# Reshaping a minibinder's interface with RsfS

The target was the bacterial ribosomal silencing factor RsfS.

Target sequence: MKDPLLVCESALEDMKAQDVKVISLKDRGTYTDNLIVATGTSSTHVQSIADRIVEYLTKSGHIVDSIEGTPNNQWVIVDAGDVVVHVFQEEQRKLYNIEKLYVHDFDFDDDEKDAQGNLNAS

Starting binder sequence: QRMALKFLIRVLKRLLKNVFKHPKHQKNIIRQIGAFYIRHGDDDDDEIREILKKIIKILDDADDDEEFKEEYKKLLEALIKKLKKKLKKQKQ

Co-folded model of the target and the binder:
């Protein structure tokens, strides 16, 4: 059985997705998920990328649990369990910046102010 | 907004599967979830903020006590449930 990460990367390469970034989530828990973030140049391109990912995963024997964000295609999530692929248009990728959730260089020295400030800012 | 909530639910479900494995990393992710919710969530919900604050406090203590581990799991489940409820209300 082919590695679902390699299957998704192949689909992304074949569809010429831009700025493909793979983030390993192994160190964030016991799960073996890989997060992939990629950019499509248009609504139609994002749709085509997502379709190709689903096609390659399905033909390789992997189950696609869900697809979210179609047909708007500003942000599409293809969830295949062990791998989750986010395909954005450029503006939405910059806007949501979900890659920030997984950056290690956040200050953890008991920063109660930052957590409360973010939660109490209204 | 729906995509933001769906994304957050997915992240929380992954944390729930691996409770207390690497608590410093989970604390960082929870802080980022809070910031993301404030920035991109459509509804400023005090109850969600309170759950997030409780989770941060548990992770700050980083206790291997099984009771704290179970409380963290319950708070994650409560947070997921509330986000799912918001998602349904937006689409009804």
């Amino acid at each position: 059985m082919k590695d679902p990460l390699l299957v998704c990367e192949s689909a992304l390469e074949d569809m010429k997705a831009q700025d493909v970034k793979v983030i390993s989530l192994k160190d964030r828990g016991t799960y073996t998920d890989n997060l992939i973030v990629a950019t499509g140049t248009s609504s139609t391109h994002v749709q085509s990328i997502a379709d190709r990912i689903v096609e390659y995963l399905t033909k390789s024997g992997h189950i696609v649990d869900s697809i979210e964000g179609t047909p708007n295609n500003q942000w599409v999530i293809v969830d295949a369990g062990d791998v989750v692929v986010h395909v954005f248009q450029e503006e939405q990728r910059k806007l949501y910046n979900i890659e920030k959730l997984y950056v290690h260089d956040f200050d953890f020295d008991d920063d109660e102010k930052d957590a409360q400030g973010n939660l109490n800012a209204s | 907004q729906r995509m933001a909530l769906k994304f957050l639910i997915r992240v929380l479900k992954r944390l729930l599967k691996n409770v207390f494995k690497h608590p410093k990393h989970q604390k960082n992710i929870i802080r980022q979830i809070g910031a993301f919710y404030i920035r991109h969530g459509d509804d400023d919900d005090d109850e969600i903020r309170e759950i997030l604050k409780k989770i941060i406090k548990i992770l700050d203590d980083a206790d291997d006590d099984e009771e704290f581990k179970e409380e963290y799991k319950k708070l994650l489940e409560a947070l997921i449930k509330k986000l799912k409820k918001k998602l349904k209300k937006q689409k009804q």

Every structure and outcome described here was a computational prediction, and none was measured in a lab.

## Helix 2 and its neighbours

The first mutant was K21L/N28A/I33M. In the starting design, which served as the template, Lys21 rested against the target's Thr30, Asn28 lay against its Phe108, and Ile33 grazed its Leu101. Predicted binding deteriorated sharply, and the mutant could not be placed reliably on the target. Losing two polar side chains may have hurt, but no single swap could be blamed.

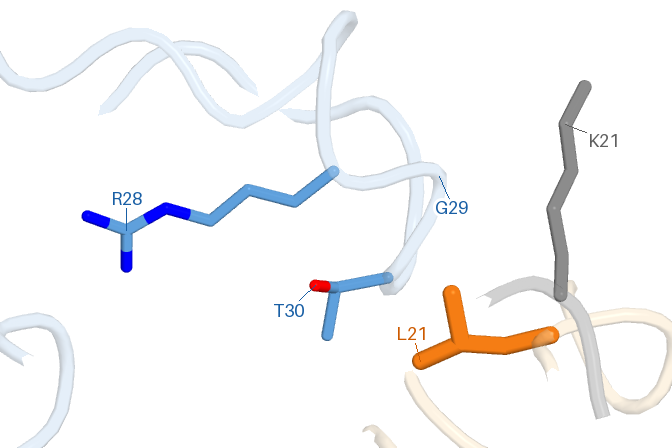
K21L near the target's Arg28, Gly29 and Thr30, with the old side chain in gray, the new one in orange and target residues in blue. Throughout, dashed lines are the polar contacts of just the one model drawn; only those that persist from model to model count as bonds in the text.

K27Y/F36Y/I38V stayed within helix 2. The binder's Lys27 had no regular partner, while Phe36 nestled against the target's Trp75, Tyr96 and Ile98, and Ile38 met its Leu119. This mutant was predicted to be a far worse binder than the template, and its placement was uncertain. Perhaps the added hydroxyl suited the hydrophobic patch poorly, or valine was too short for the target's Leu119.

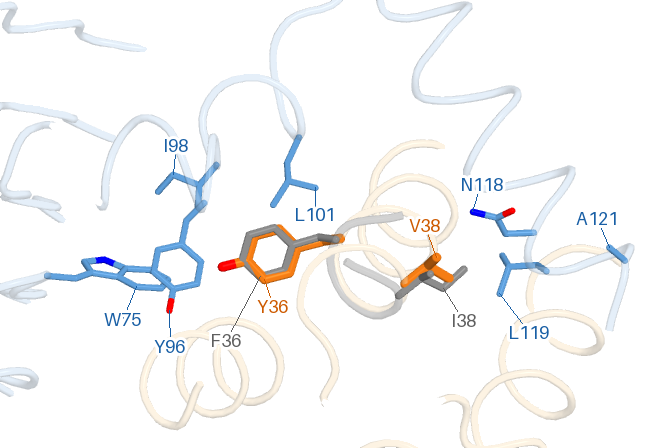
F36Y/I38V with the target's Trp75, Tyr96, Ile98 and Leu119.

In R31K/D44E/L52V, the old Arg31 had brushed the target's Glu112 and Leu52 had leaned on its Leu119; Asp44, in a binder loop, had no lasting contact. With these swaps, the modelled complex weakened. None of the new residues held onto the target, although the binder's Phe7 gained the target's Tyr102. Shortening Leu52 plausibly removed useful hydrophobic packing.

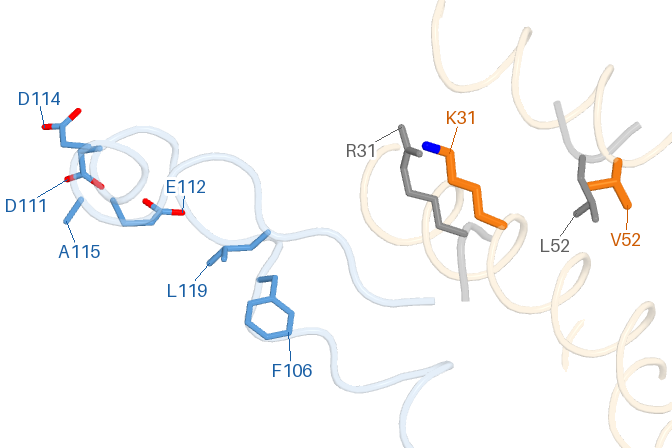
R31K/L52V with the target's Glu112, Ala115 and Leu119.

## Helices 1 and 2 against the target's loop and strands

R14L/H22L/K27G replaced Arg14, which lay against the target's Tyr31 and Asp33, along with His22, which skimmed its Asp27 to Gly29, and the binder's unengaged Lys27. Computed binding fell steeply, leaving no dependable bound structure. Leucine removed a positive charge beside a target aspartate and glycine tends to loosen helices, so either could have contributed.

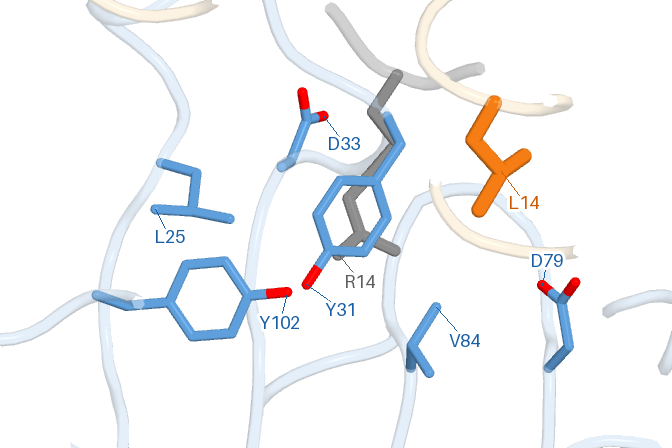
R14L with the target's Tyr31, Asp33 and Asp79.

N18K/N28Y/R49I altered all three helices. Asn18 had hydrogen-bonded to the backbone of the target's Thr30, Asn28 had touched its Phe108, and Arg49 had bonded to its backbone at Leu119 and Ala121. The mutant was predicted to bind about as well as the template, which was kept. The binder shifted: Lys18 formed a salt bridge with the target's Asp33, Tyr28 reached its Lys100 backbone and Leu101, and Ile49 found no partner. Gains and losses may have cancelled.

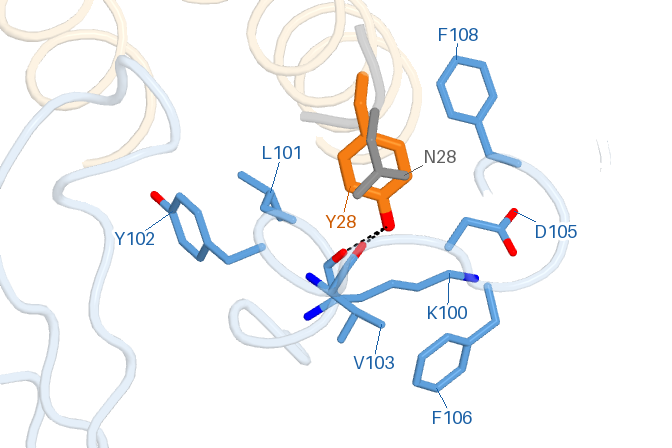
N28Y with the target's Lys100, Leu101 and Phe108.

F7G/I33R/D60T changed Phe7, which sat among the target's Trp75, His86, Ile98 and Leu101. The binder's Ile33 had only grazed that leucine, and its Asp60 had no stable contact. Owing to these swaps, the predicted complex weakened greatly, and no trustworthy arrangement emerged. Glycine probably left a hydrophobic hollow unfilled, though a new charge at binder position 33 could also have hurt.

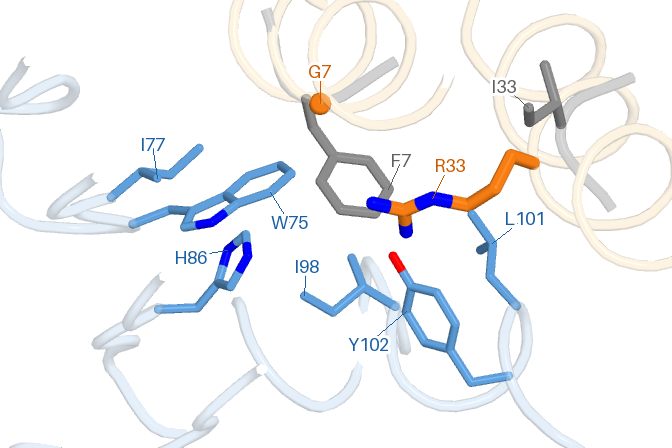
F7G/I33R laid onto the template's pose, with the target's Trp75, His86, Ile98 and Leu101.

R14F/F36V/L52H revisited Arg14, beside the target's Tyr31 and Asp33; Phe36, on its Trp75, Tyr96 and Ile98; and Leu52, on its Leu119. Expected binding deteriorated badly, and the new contacts could not be assigned. A lost charge, a lost ring and a more polar residue on helix 3 were all plausible causes.

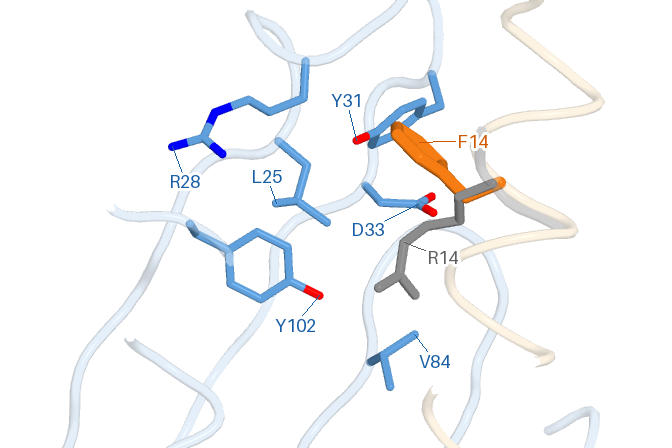
R14F laid onto the template's pose, with the target's Tyr31, Asp33 and Val84.

Before R10H/N28Y/I29E, Arg10 formed salt bridges with the target's Glu68 and Asp79, bonded to its Ser66 and lay on its Ile77. Asn28 touched the target's Phe108, and Ile29 brushed its Arg28 and Leu101. The mutant was predicted to be a better binder and became the template. His10 hydrogen-bonded to the target's Tyr31 and Asp79, Tyr28 lay against its Phe106 and Phe108, and Glu29 bonded to its Thr30 and Tyr102. The binder's Val11 and Arg14 also gained contacts with the target's Tyr31, suggesting a closer fit to that loop, though no swap was tested alone.

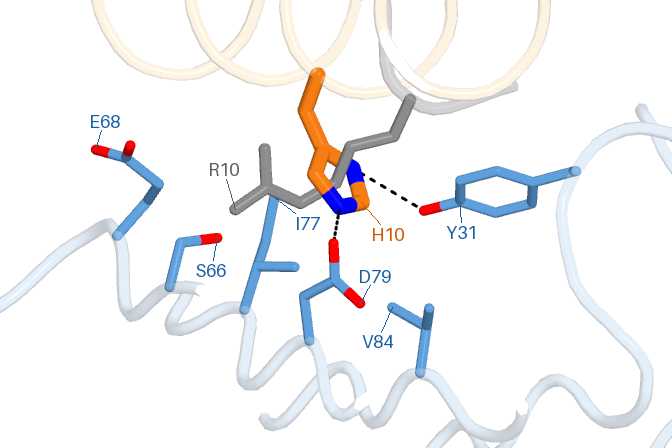
R10H with the target's Tyr31, Glu68, Asp79 and Val84.

K6R/E29K/R31L came next. In the new template, Lys6 grazed the target's Glu68, Glu29 bonded to its Thr30 and Tyr102, and Arg31 lay on its Ala115 and Gln116, bonding to the latter. The modelled complex weakened greatly. Arg6 gained a salt bridge to the target's Glu68, but Lys29 switched to its Leu101 backbone and Leu31 kept only the packing. The binder shifted and His10 lost the target's Tyr31, a disruption that probably outweighed the new ion pair.

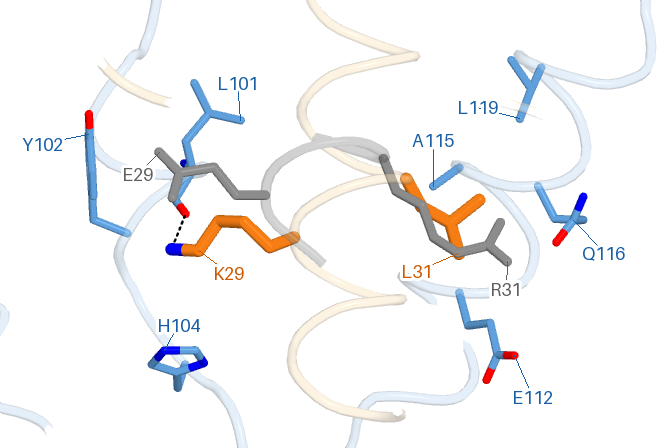
E29K/R31L with the target's Leu101, Tyr102, Ala115 and Gln116.

R14Y/K24L/E29D replaced Arg14, which by then paired with the target's Asp79 and bonded to its backbone at Tyr31 and Gly81. The binder's Lys24 was unengaged, and Glu29 reached the target's Thr30 and Tyr102. Predicted binding dropped sharply, with no reliable placement. As in the leucine and phenylalanine mutants, binder position 14 had lost its charge, a suggestive pattern despite the accompanying swaps.

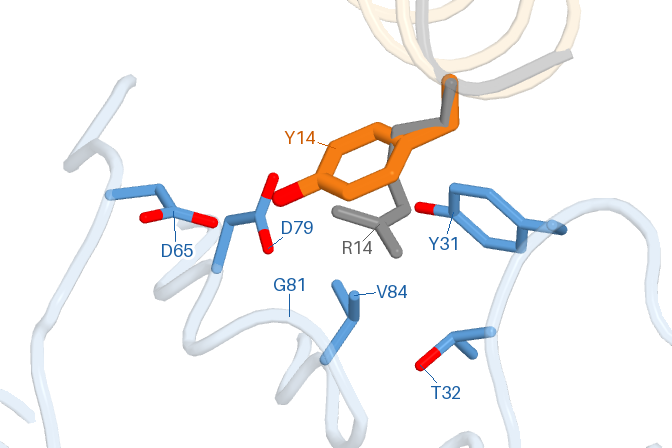
R14Y laid onto the template's pose, with the target's Tyr31, Asp79 and Gly81.

In K17L/Q26M/K27E, the binder's Lys17 had brushed the target's Asp65, Gln26 had rested on its Thr30, and Lys27 had no consistent partner. The mutant was computed to bind about as well as the template and was not carried forward. None of the new side chains engaged the target; elsewhere, His10 gained the target's Ile77 and Arg31 lost its bond to the target's Gln116. The swapped positions seemed to contribute little.

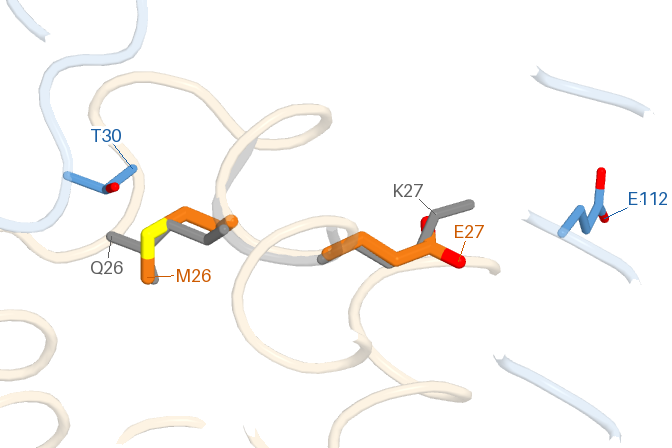
Q26M/K27E with the target's Thr30 and Glu112.

H10T/L15Y/K24I changed His10, bonded to the target's Tyr31 and Asp79; Leu15, against its Thr30; and the binder's free Lys24. The predicted complex became much weaker, and its geometry was unclear. Threonine may have been too short to reach the target's Asp79 as arginine and histidine had, or tyrosine may have crowded the target's loop.

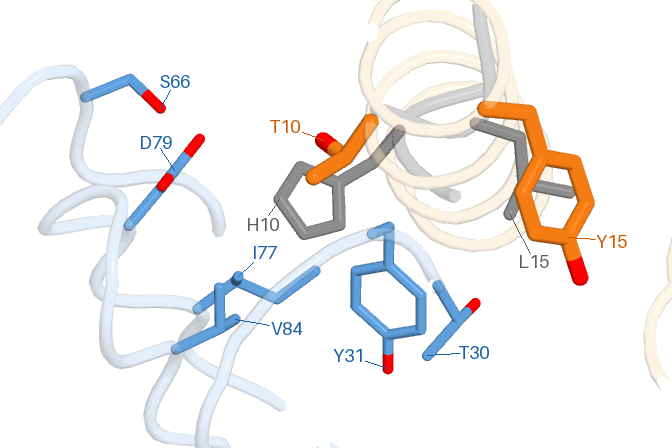
H10T/L15Y with the target's Thr30, Tyr31 and Asp79.

## Around the target's Tyr96 and Leu119

In A4P/R14K/H40F, Ala4 had skimmed the target's Trp75 and Tyr96, Arg14 had held its Tyr31, Asp79 and Gly81, and His40 had lain on its Leu95 and Tyr96. Predicted binding improved, and this mutant became the template. Pro4 settled against the target's Tyr96, and Phe40 kept histidine's partners. Lys14 preserved the salt bridge to the target's Asp79 and the bond to its Gly81. More hydrophobic cover for the target's Tyr96 may have helped, but the credit could not be divided. The binder's Glu29 lost its hydrogen bonds, so they were apparently dispensable here.

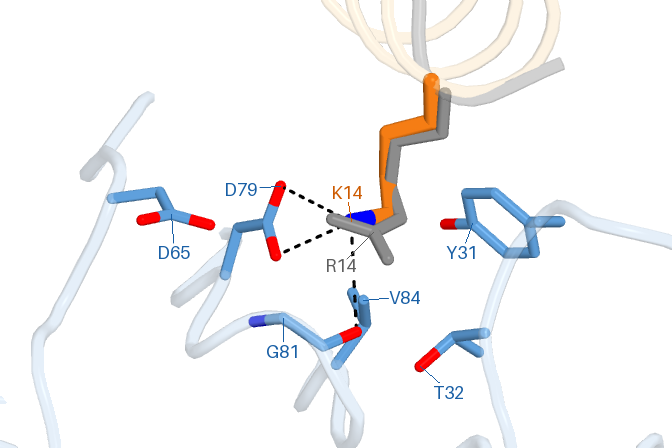
R14K with the target's Tyr31, Asp79, Gly81 and Val84.

F36I/I38Q/F40Q altered Phe36, on the target's Trp75 and Tyr96; Ile38, on its Asn118 and Leu119; and Phe40, on its Leu95 and Tyr96. The mutant was predicted to be a far worse binder than the template. Ile36 merely grazed the target's Leu101, both glutamines were disengaged, and the binder's Lys53 lost the target's Leu119. Smaller or polar side chains probably could not cover these largely nonpolar surfaces.

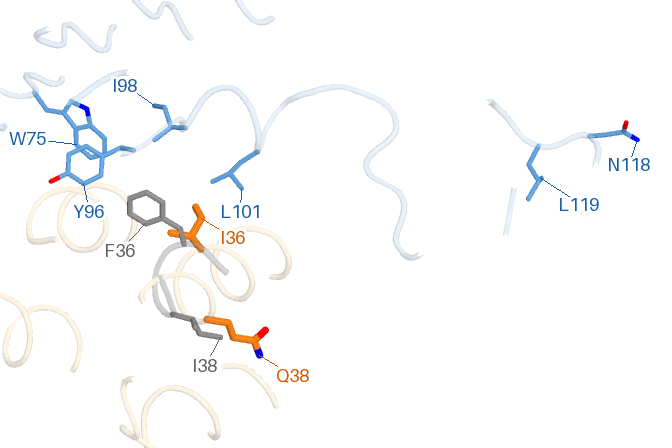
F36I/I38Q with the target's Trp75, Tyr96, Leu101 and Leu119.

A35G/F40Y/D60S again changed Phe40, on the target's Leu95 and Tyr96, while Ala35 and Asp60 had only brushed its Ala115 and Gln116, respectively. With these swaps, the computed complex weakened severely, and the binder had no dependable position. The hydroxyl may have fitted poorly, although polar histidine had been tolerated there, or glycine may have destabilized helix 2.

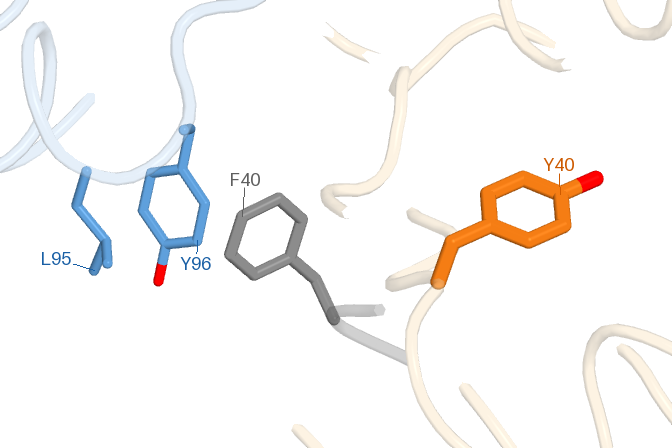
F40Y laid onto the template's pose, with the target's Leu95 and Tyr96.

In F36Y/I56S/D60E, Phe36 had rested on the target's Trp75 and Tyr96, Ile56 had skimmed its Leu119, and Asp60 its Gln116. Modelled binding deteriorated. Tyr36 lay against the target's Lys100 and Leu101 instead, the binder's Ser56 and Glu60 made no lasting contact, and Lys53 again lost the target's Leu119. Every mutant lacking Phe36 had fared worse, suggesting that the site preferred a plain aromatic ring.

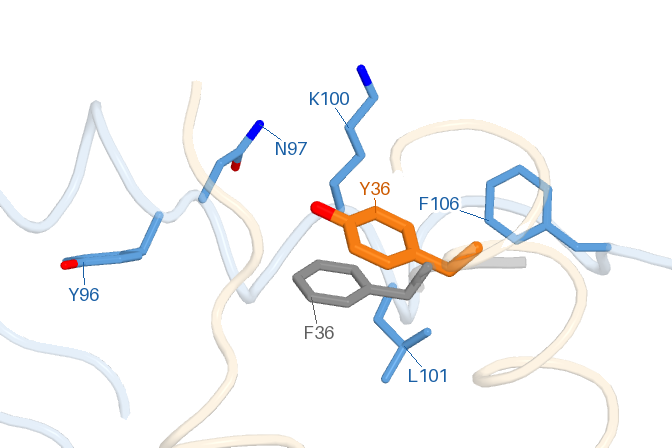
F36Y with the target's Tyr96, Lys100 and Leu101, the old binder laid onto the new pose.

## The whole interface

The best design carried A4P/R10H/R14K/N28Y/I29E/H40F. It was predicted to bind far better than the starting design, and its interface was modelled with confidence.

Final binder sequence: QRMPLKFLIHVLKKLLKNVFKHPKHQKYEIRQIGAFYIRFGDDDDDEIREILKKIIKILDDADDDEEFKEEYKKLLEALIKKLKKKLKKQKQ

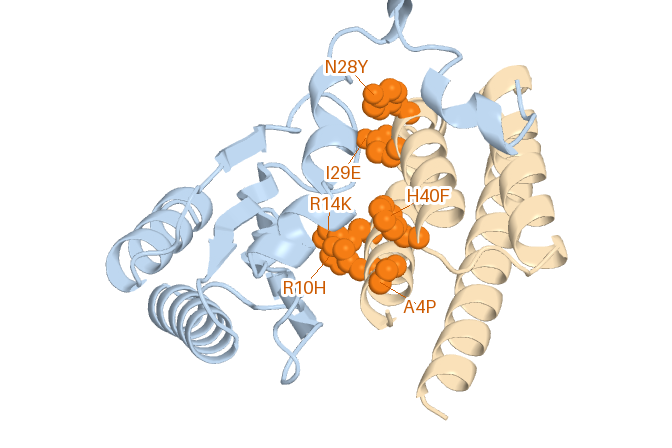
The final complex, with the target in pale blue, the binder in pale orange and side chains that differ from the start as orange spheres.

Because swaps always came in groups, the preferences at each position remained inferences. On helix 1, the predictions favored large hydrophobic residues, Met3 and Phe7, over the target's Trp75 and Ile77. Facing the target's Tyr31 and Asp79, they favored a hydrogen-bonding histidine at binder position 10 and a positive charge at 14, with the binder's Val11 and Leu15 covering that tyrosine.

On helix 2, they favored phenylalanines at 36 and 40, which joined the binder's Pro4 around the target's Tyr96, and accommodated an aromatic residue at 28 beside its Phe108. The target's Leu119 appeared to want full-sized aliphatic partners at binder positions 38 and 52.

The predictions argued against neutralizing binder position 14, putting very small residues at 7 or 10, replacing Phe36 or Phe40 with tyrosine, shrinking the hydrophobic contacts or making them polar, and introducing glycine into the helices.